# Substitutions in a minibinder against a MoaD/ThiS family protein

The target is a MoaD/ThiS family protein.

Target sequence: MRVKVSMVGLLEGVLPAGKDVIEAESMTVGGVLDTLVMRYGSIAADKLRDGTDLREGLSLLVNGRNVLSLPDKFQTKLEDGDEIVITVRVSGG

Starting binder sequence: MSKLQRIKKALNEMVMEEKLDDNKMSLNAYSLVDIRKLEEQPEGEYDRETLDSLARRLHRLRRLVEREIENRRVRRKIREAVRIVEELRAQ

Predicted structure:
């Protein structure tokens, strides 16, 4: 299965091309984050994670829906062709 | 600054000025995805479906902002983004 990942807006520079494709037999949303950290190292870890959690101030969308609104959240199983978009959500400027 | 860069700037400044709810964040983020796709293309050869998708999202985002957000700077930024995308579509 292939999952598309995009980092946009104020995160544009975290991935070399701003996007990536992750291929695996099965994968959760949390697994995508783990894979990105493994591929891109401490820069990705520092920008994306606070411990095991998504860093505060980010929005992660799965096919347009905030991951936190999904029943299984970061344990949500992904399907072939799913799209993850990660961006900064900053309040108060 | 290119027209696409001006739209991108407006979208980025919106999130610096106002905390957007999930619907508005989705429209903002996917507009930026569309902009990235267009930036890979020559301006005279922009993919029509992508440009129309961007326009639809920006118009929808503008309507939600005008209805739900009082911040005039944010309203101005989305209106400018909508104006620019319509200029691109008219080319």
């Amino acid at each position: 299965m292939r999952v598309k990942v995009s980092m946009v807006g104020l995160l544009e520079g975290v991935l070399p091309a701003g996007k990536d494709v992750i291929e695996a037999e099965s994968m959760t949303v949390g697994g995508v984050l783990d894979t990105l950290v493994m591929r891109y190292g401490s820069i990705a870890a520092d920008k994306l994670r606070d411990g095991t959690d998504l860093r505060e101030g980010l929005s992660l969308l799965v096919n347009g829906r905030n991951v936190l609104s999904l029943p299984d959240k970061f344990q949500t199983k992904l399907e072939d062709g799913d799209e993850i978009v990660i961006t900064v959500r900053v309040s108060g400027g | 600054m290119s027209k696409l860069q001006r739209i991108k700037k407006a979208l980025n400044e919106m999130v610096m000025e106002e905390k957007l709810d999930d619907n508005k964040m989705s429209l903002n983020a996917y507009s930026l995805v569309d902009i990235r796709k267009l930036e890979e293309q020559p301006e005279g050869e922009y993919d029509r479906e992508t440009l129309d998708s961007l326009a639809r999202r920006l118009h929808r985002l503008r309507r939600l902002v005008e209805r739900e957000i009082e911040n005039r700077r944010v309203r101005r930024k989305i209106r400018e983004a909508v104006r620019i995308v319509e200029e691109l579509r008219a080319q």

Nothing here has been measured; every structure and every outcome is a computed prediction.

## Alanine 29 to threonine, leucine 32 to glutamate

In the binder's second helix, Ala29 grazes target Val8, Leu61, Val85 and Thr87, while Leu32 rests against Val8. Do threonine at 29 and glutamate at 32 cost us anything in binding?

Yes, a great deal of predicted binding is lost, and the starting design remains the incumbent, our best so far. The variant cannot be placed reliably on the target. Either added bulk or a charge could upset this largely hydrophobic patch.

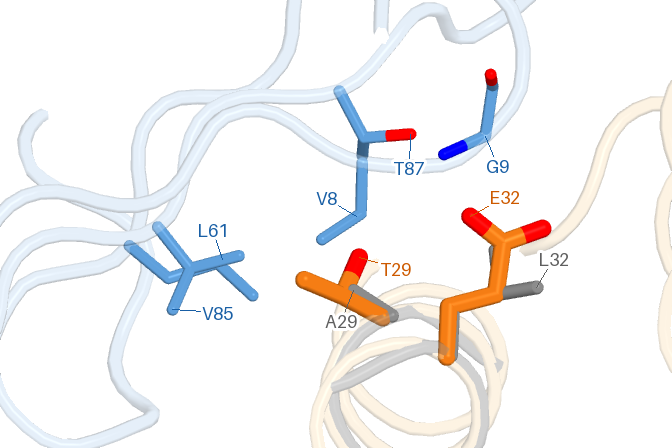
Alanine 29 to threonine and leucine 32 to glutamate, overlaid on the earlier pose, with old side chains gray, new ones orange, and target Val8, Gly9, Leu61, Val85 and Thr87 blue. The close-ups each come from a single predicted structure, whose polar contacts are dashed; only those that persist from model to model count as bonds in the text.

## Asparagine 12 to histidine

Binder Asn12, in the first helix, lies against target Gly9 and Leu10. Does histidine here raise, lower or preserve binding?

It lowers predicted binding sharply. His12 still meets Gly9 but loses Leu10, and binder Lys19 leaves target Ser91. The ring probably fits this target loop less well than the smaller amide.

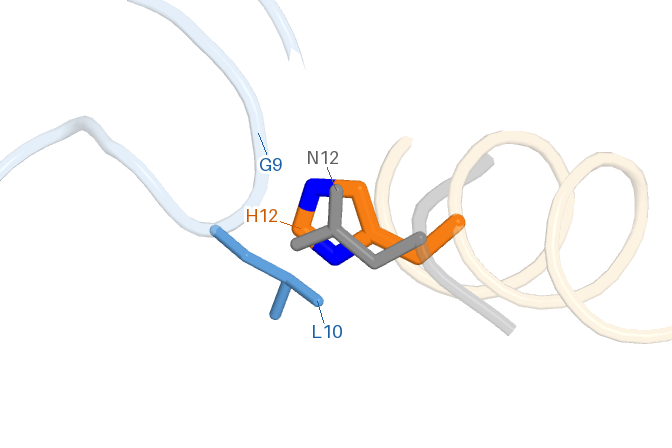
Asparagine 12 to histidine, beside target Gly9 and Leu10.

## Valine 15 to phenylalanine, arginine 36 to serine

Binder Val15, in the first helix, brushes target Leu10, Val88 and Val90. Arg36, in the second, hydrogen-bonds to the backbone of target Met7 and Gly18. With phenylalanine at 15 and serine at 36, how does the binder compare with the incumbent?

It is predicted to bind far worse, and no dependable complex emerges. Serine is probably too short for arginine's hydrogen bonds, and phenylalanine may crowd its neighbours; we cannot separate the effects.

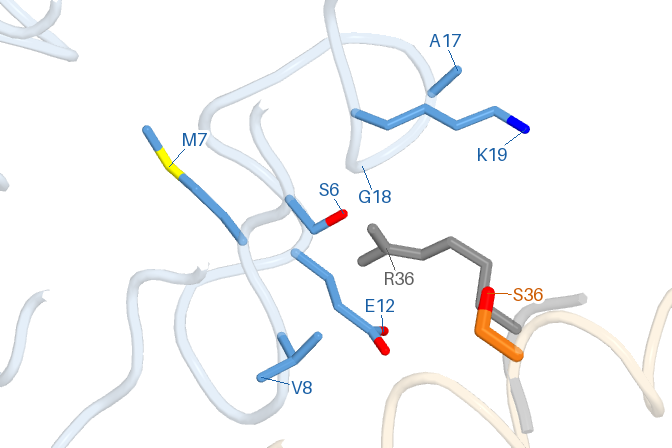
Arginine 36 to serine, with target Ser6, Met7, Gly18 and Lys19.

## Leucine 20 to phenylalanine

Leu20, in a binder loop, hydrogen-bonds through its backbone to target Arg89. If you tried phenylalanine, what would you anticipate?

The prediction is a decline. Phe20 only skims Arg89, and binder Lys19 loses its contact with target Ser91. The ring may shift the loop, which is how a side chain could spoil a bond made by the backbone.

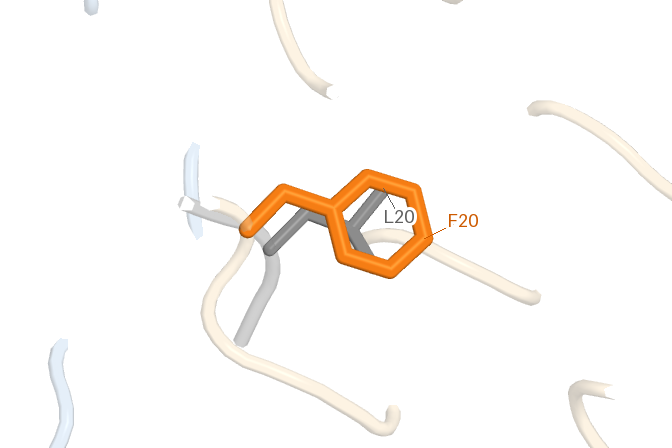
Leucine 20 to phenylalanine, with no target residue near enough to draw.

## Glutamate 18 to phenylalanine, arginine 36 to glutamate

The binder's loop residue Glu18 just reaches target Val90, and its Arg36 bonds to the target backbone at Met7 and Gly18. Are phenylalanine at 18 and glutamate at 36 predicted to strengthen or weaken binding?

They are predicted to weaken it greatly. Phe18 finds no lasting partner, while Glu36 touches target Val8 and sits near target Glu12. Glutamate cannot donate arginine's hydrogen bonds and now faces a like charge, a plausible cause, although Phe18 may contribute.

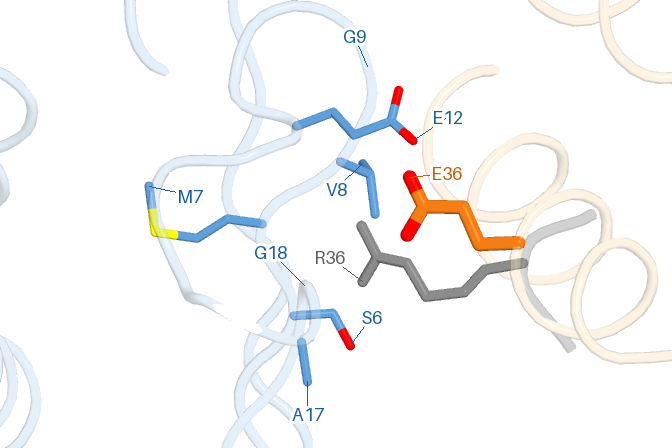
Arginine 36 to glutamate, with target Met7, Val8, Glu12 and Gly18.

## Serine 26 to tryptophan, tyrosine 30 to valine

Both residues, in the binder's second helix, hydrogen-bond to the backbone of target Gly64. Tyr30 also covers target Leu61, Gly64 and Val85. Is there any cost to tryptophan at 26 with valine at 30?

Yes, predicted binding falls steeply, and the binder's position becomes uncertain. Valine has neither tyrosine's reach nor its hydroxyl, and tryptophan may be too large for serine's place.

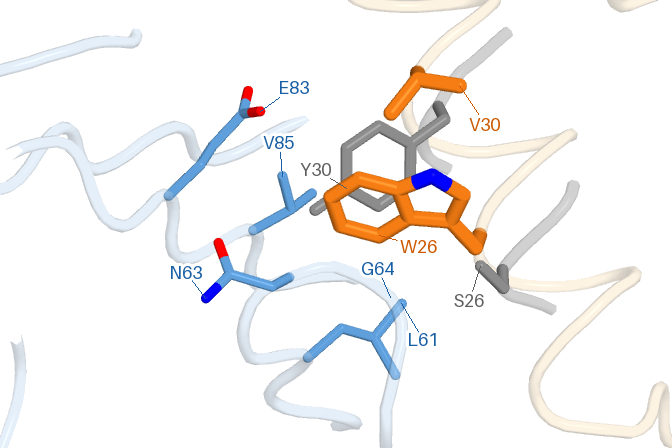
Serine 26 to tryptophan and tyrosine 30 to valine, near target Leu61, Gly64 and Val85.

## Leucine 20 to aspartate, alanine 29 to arginine

Binder Leu20 makes its backbone bond to target Arg89, and binder Ala29 sits lightly over target Val8, Leu61, Val85 and Thr87. Do aspartate at 20 and arginine at 29 raise, lower or preserve binding?

They lower predicted binding severely, leaving no trustworthy arrangement to inspect. A long, charged arginine seems ill suited to that nonpolar surface, though aspartate could also disturb the loop.

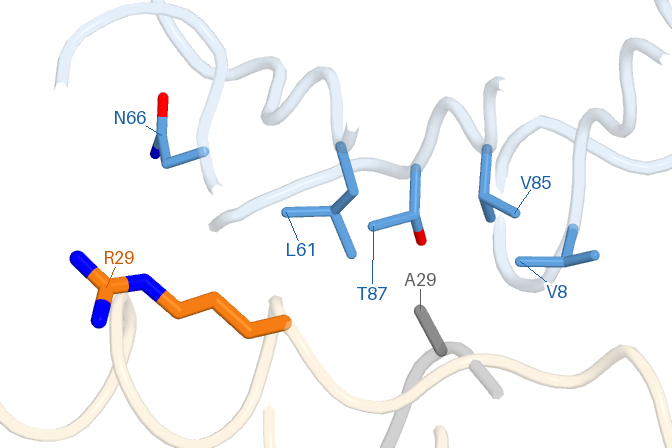
Alanine 29 to arginine, overlaid on the earlier pose, with target Val8, Leu61, Asn66, Val85 and Thr87.

## Glutamate 17 to threonine, serine 26 to glutamate

Glu17, in the binder's first helix, grazes target Gly93, and binder Ser26 bonds to the backbone of target Gly64. With threonine at 17 and glutamate at 26, how does the variant compare with the incumbent?

It is predicted to bind worse. Thr17 has no stable contact, and Glu26 touches Gly64 without the hydrogen bond. Binder Lys8 gains packing with target Glu12, and binder Asp22 a hydrogen bond to target Ser69. These mixed changes leave the cause unclear.

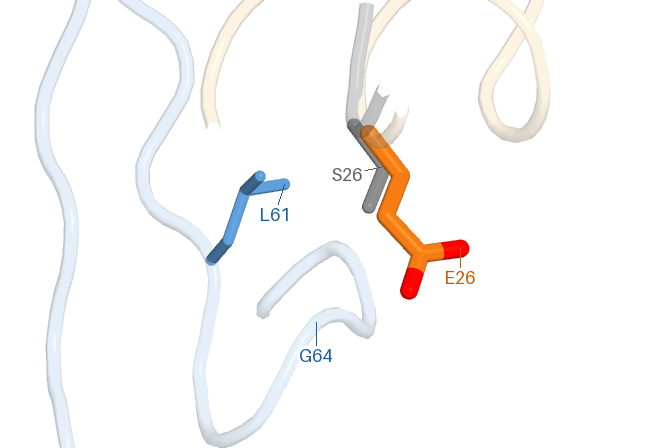
Serine 26 to glutamate, beside target Leu61 and Gly64.

## Alanine 29 to histidine

Binder Ala29, lightly touching target Val8, Leu61, Val85 and Thr87, now changes alone. What would you anticipate from histidine?

A large decline is predicted, with no reliable placement of the binder. This step isolates position 29 and suggests that the helix lies too close to the target there for much more than a methyl group. The threonine and arginine variants fit that reading.

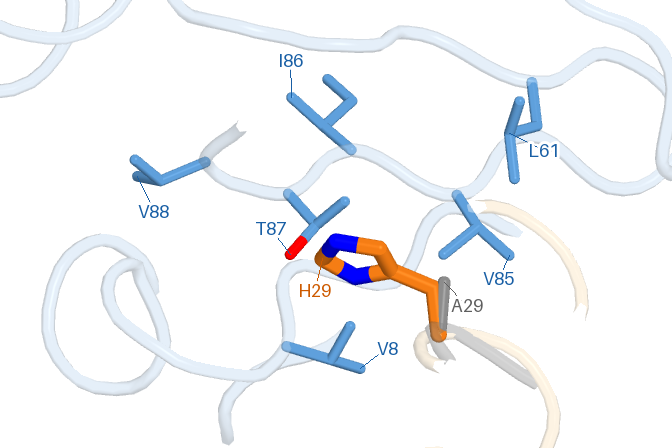
Alanine 29 to histidine, overlaid on the earlier pose, with target Val8, Leu61, Val85 and Thr87.

## Lysine 19 to glutamate, serine 26 to proline

The binder's loop residue Lys19 touches target Ser91 and lies near the like charge of target Arg89. Binder Ser26 bonds to target Gly64. Are glutamate at 19 and proline at 26 predicted to strengthen or weaken binding?

They are predicted to strengthen it, and this variant becomes the incumbent. Glu19 forms a salt bridge with Arg89 and lies against it and target Val90, while Pro26 meets target Leu61. Binder Val15 gains contacts with target Val88 and Arg89 and a backbone bond to Ser91. Binder Asp22 loses its salt bridge to Arg89, and Leu20's hydrogen bonding to that residue changes, leaving a backbone-to-backbone link.

Turning repulsion into attraction is a likely benefit, but proline's compact nonpolar ring may also help, and neither substitution is tested alone.

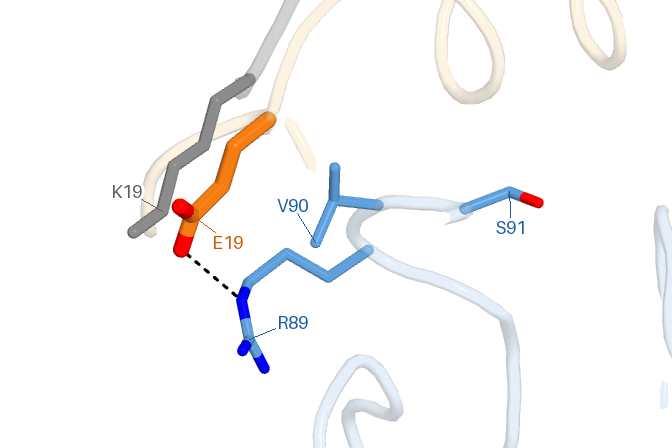
Lysine 19 to glutamate, with target Arg89, Val90 and Ser91.

## Lysine 37 to glutamate

Lys37, in the binder's second helix, has no persistent contact with the target. Does glutamate here cost us anything?

Yes, much of the predicted binding is lost, and the complex is no longer well defined. With no lysine contact to lose, the contacts do not explain this.

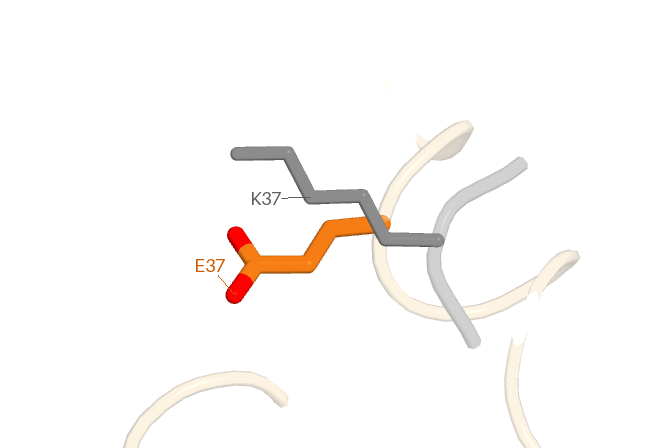
Lysine 37 to glutamate, overlaid on the earlier pose, with no target residue near enough to draw.

## Leucine 32 to lysine

In the incumbent, Leu32 rests on target Val8 and Gly9. Does lysine raise, lower or preserve binding?

It lowers predicted binding greatly, and the binder finds no convincing position. Burying a charge against Val8 is probably costly, which also fits the earlier variant carrying glutamate here.

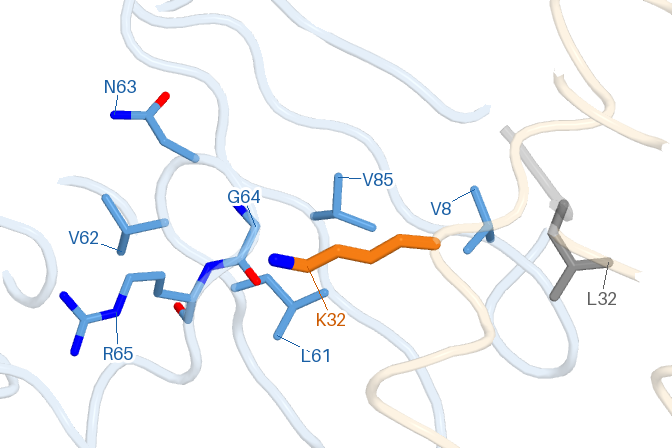
Leucine 32 to lysine, overlaid on the earlier pose, with target Val8, Leu61, Gly64 and Val85.

## Asparagine 12 to aspartate, leucine 32 to valine

Binder Asn12 meets target Gly9 and Leu10, and binder Leu32 meets target Val8 and Gly9. With aspartate at 12 and valine at 32, how does binding compare with the incumbent's?

It is predicted to be far worse, with no dependable structure. Both substitutions look mild, but aspartate brings a negative charge toward the loop bearing target Glu12, and valine may fall short of Val8. Either could be responsible.

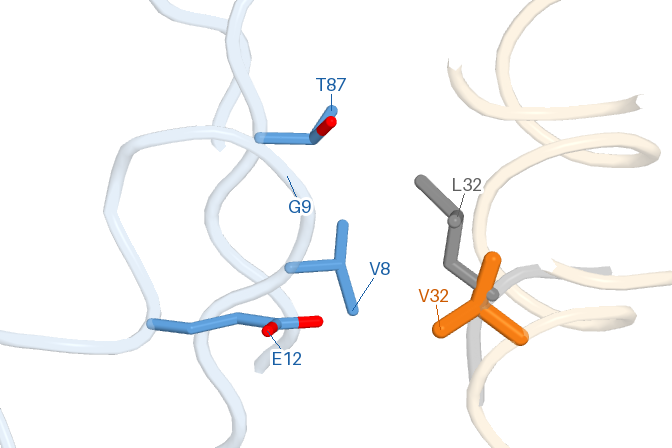
Leucine 32 to valine, with target Val8, Gly9, Glu12 and Thr87.

## Leucine 88 to isoleucine

Leu88, in the binder's fourth helix, makes no sustained contact with the target. If you tried isoleucine, what would you expect?

Essentially no change is predicted, and the incumbent stays. Ile88 does not engage the target either, so an exchange of similar side chains here probably matters little.

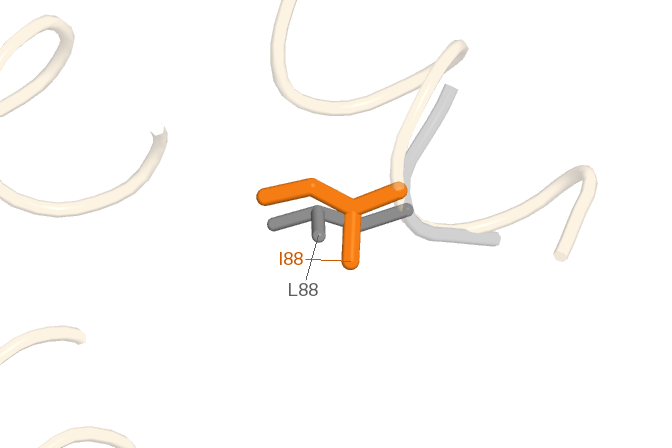
Leucine 88 to isoleucine, with no target residue near enough to draw.

## Methionine 16 to leucine, leucine 20 to methionine

Met16, in the binder's first helix, leans on target Leu10, and binder Leu20 shares a backbone hydrogen bond with target Arg89. Is swapping these side chains predicted to strengthen or weaken binding?

It is predicted to weaken it. Both contacts survive, so they offer no explanation; finer differences in shape may matter.

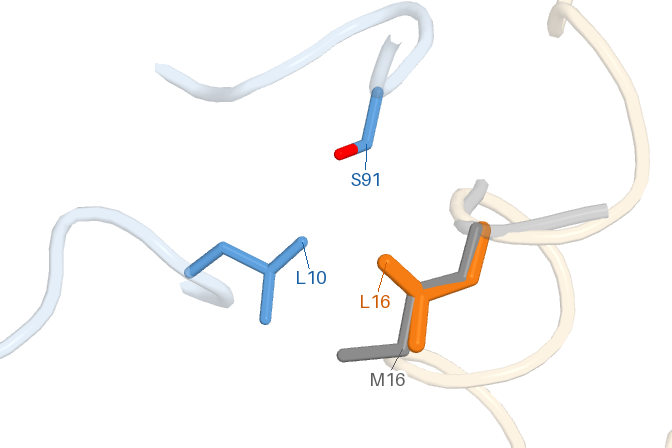
Methionine 16 to leucine, with target Leu10 and Ser91.

## Alanine 29 to phenylalanine, arginine 36 to tryptophan

Binder Ala29 now sits against target Thr87, and binder Arg36 still bonds to the backbone of target Met7 and Gly18. Do phenylalanine at 29 and tryptophan at 36 cost us anything?

Yes, the predicted loss is large, and no reliable binding arrangement appears. Phenylalanine probably overfills position 29, and tryptophan is unlikely to reproduce arginine's hydrogen bonds.

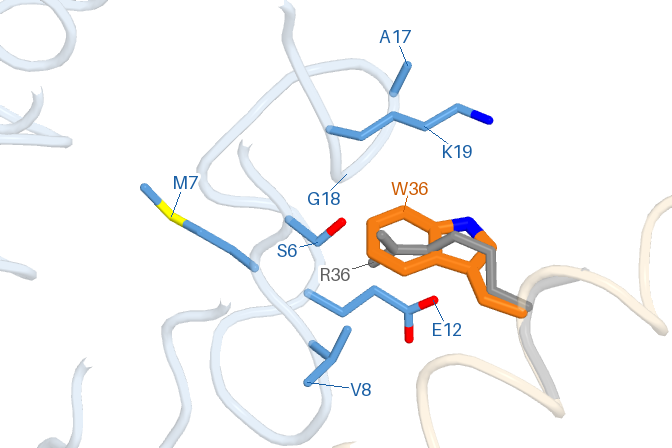
Arginine 36 to tryptophan, overlaid on the earlier pose, with target Ser6, Met7, Gly18 and Lys19.

## Asparagine 28 to histidine

Asn28, in the binder's second helix, has no regular partner on the target. Does histidine raise, lower or preserve binding?

It raises predicted binding, and His28 joins the incumbent. The histidine has no steady partner either. Elsewhere, binder Lys8 gains packing against target Glu12, and binder Ala29 eases off target Thr87. Any benefit is presumably indirect, and the contacts do not settle its source.

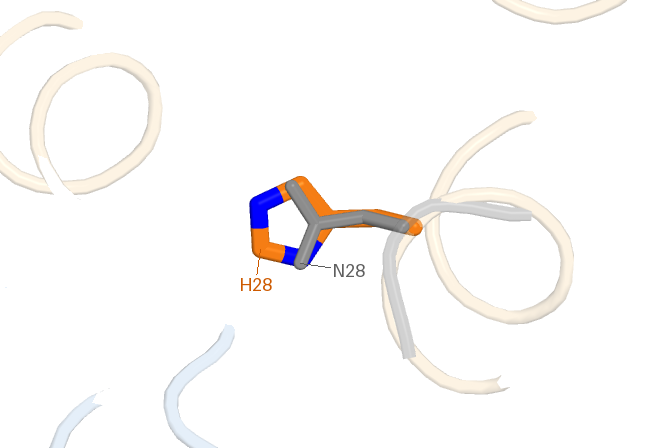
Asparagine 28 to histidine, with no target residue near enough to draw.

## Serine 2 to threonine, lysine 37 to glutamate

Neither Ser2, in the binder's opening loop, nor Lys37, in its second helix, holds a contact with the target. With threonine at 2 and glutamate at 37, how does the binder compare with the incumbent?

It is predicted to bind better, and both substitutions are carried forward. Glu37 forms a salt bridge with target Lys19, Thr2 makes no lasting contact, and binder Met25 leaves target Thr87.

The salt bridge is an appealing explanation, yet the same glutamate fares far worse in the earlier step without His28 and Thr2. Its effect seems to depend on the rest of the sequence, so we cannot credit it alone.

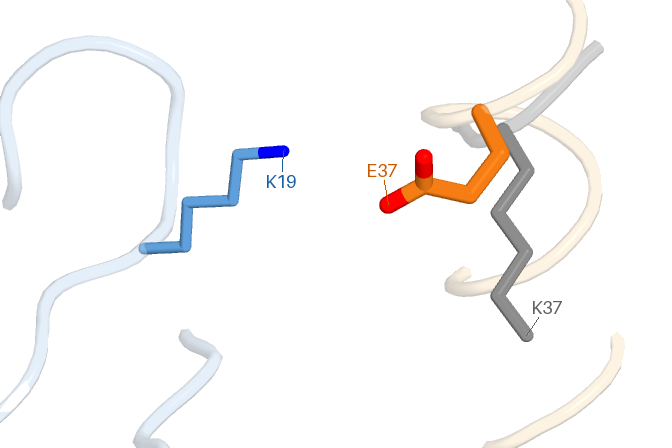
Lysine 37 to glutamate, beside target Lys19.

## Aspartate 22 to tyrosine, proline 26 to valine

The binder's loop residue Asp22 touches and hydrogen-bonds to target Asn66, and its Pro26 rests on target Leu61. What would you anticipate from tyrosine at 22 with valine at 26?

A steep decline is predicted. Tyr22 still touches Asn66 but bonds to the backbone of target Gly64 instead, and Val26 keeps Leu61. Binder Met25 gains target Leu61 and Thr87, and binder Ala29 regains Thr87, while binder Met16 loses target Leu10. The lost interactions, or the loss of proline's rigidity, may outweigh the new contacts.

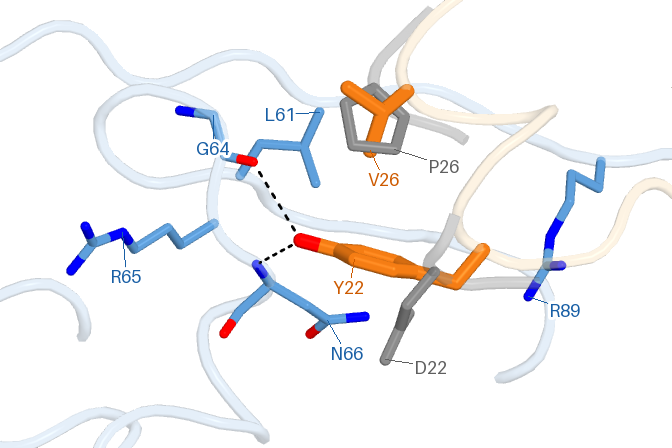
Aspartate 22 to tyrosine and proline 26 to valine, with target Leu61, Gly64, Asn66 and Arg89.

## What does this target want from a binder?

The best design carries serine 2 to threonine, lysine 19 to glutamate, serine 26 to proline, asparagine 28 to histidine and lysine 37 to glutamate. It is predicted to bind far better than the start, and its interface is modelled with confidence.

Final binder sequence: MTKLQRIKKALNEMVMEEELDDNKMPLHAYSLVDIRELEEQPEGEYDRETLDSLARRLHRLRRLVEREIENRRVRRKIREAVRIVEELRAQ

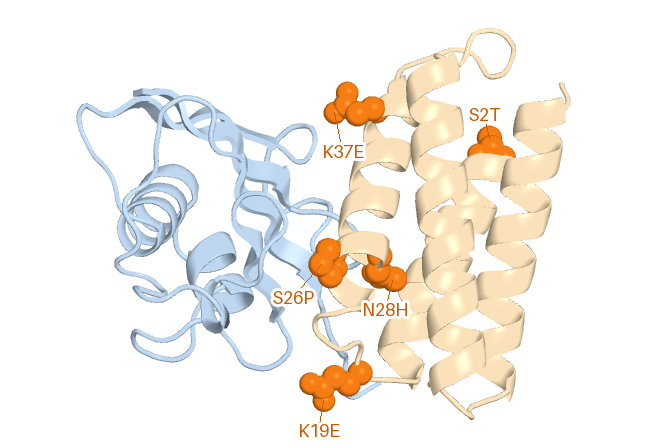
The whole final complex, with the target pale blue, the binder pale orange and side chains that differ from the start as orange spheres.

The predictions favor a second helix fitted closely to the target's hydrophobic Val8, Leu61 and Val85. That means a small alanine at binder position 29, leucine at 32, and the retained Tyr30 and Val33, with proline accommodated at 26. Bulk at 29 and charge at 32 are the clearest things to avoid.

Around this patch, they favor complementary charges: binder Glu19 against target Arg89, binder Lys8 against target Glu12, and binder Glu40 against target Lys19, joined by Glu37 only in the final sequence context. Binder Arg36, which ends up hydrogen-bonded to target Ser6 and the Gly18 backbone, appears worth keeping, as does binder Asp22 against target Asn66, although both are only changed alongside other substitutions.

Along the target's loops, the predictions favor a small neutral amide at binder position 12 and the retained Met16, both against target Leu10. Binder Val15 and Leu20 supply backbone bonds to target Ser91 and Arg89. Aromatic rings at 12 or 20 are best avoided, since histidine at the first and phenylalanine at the second each weaken predicted binding on their own.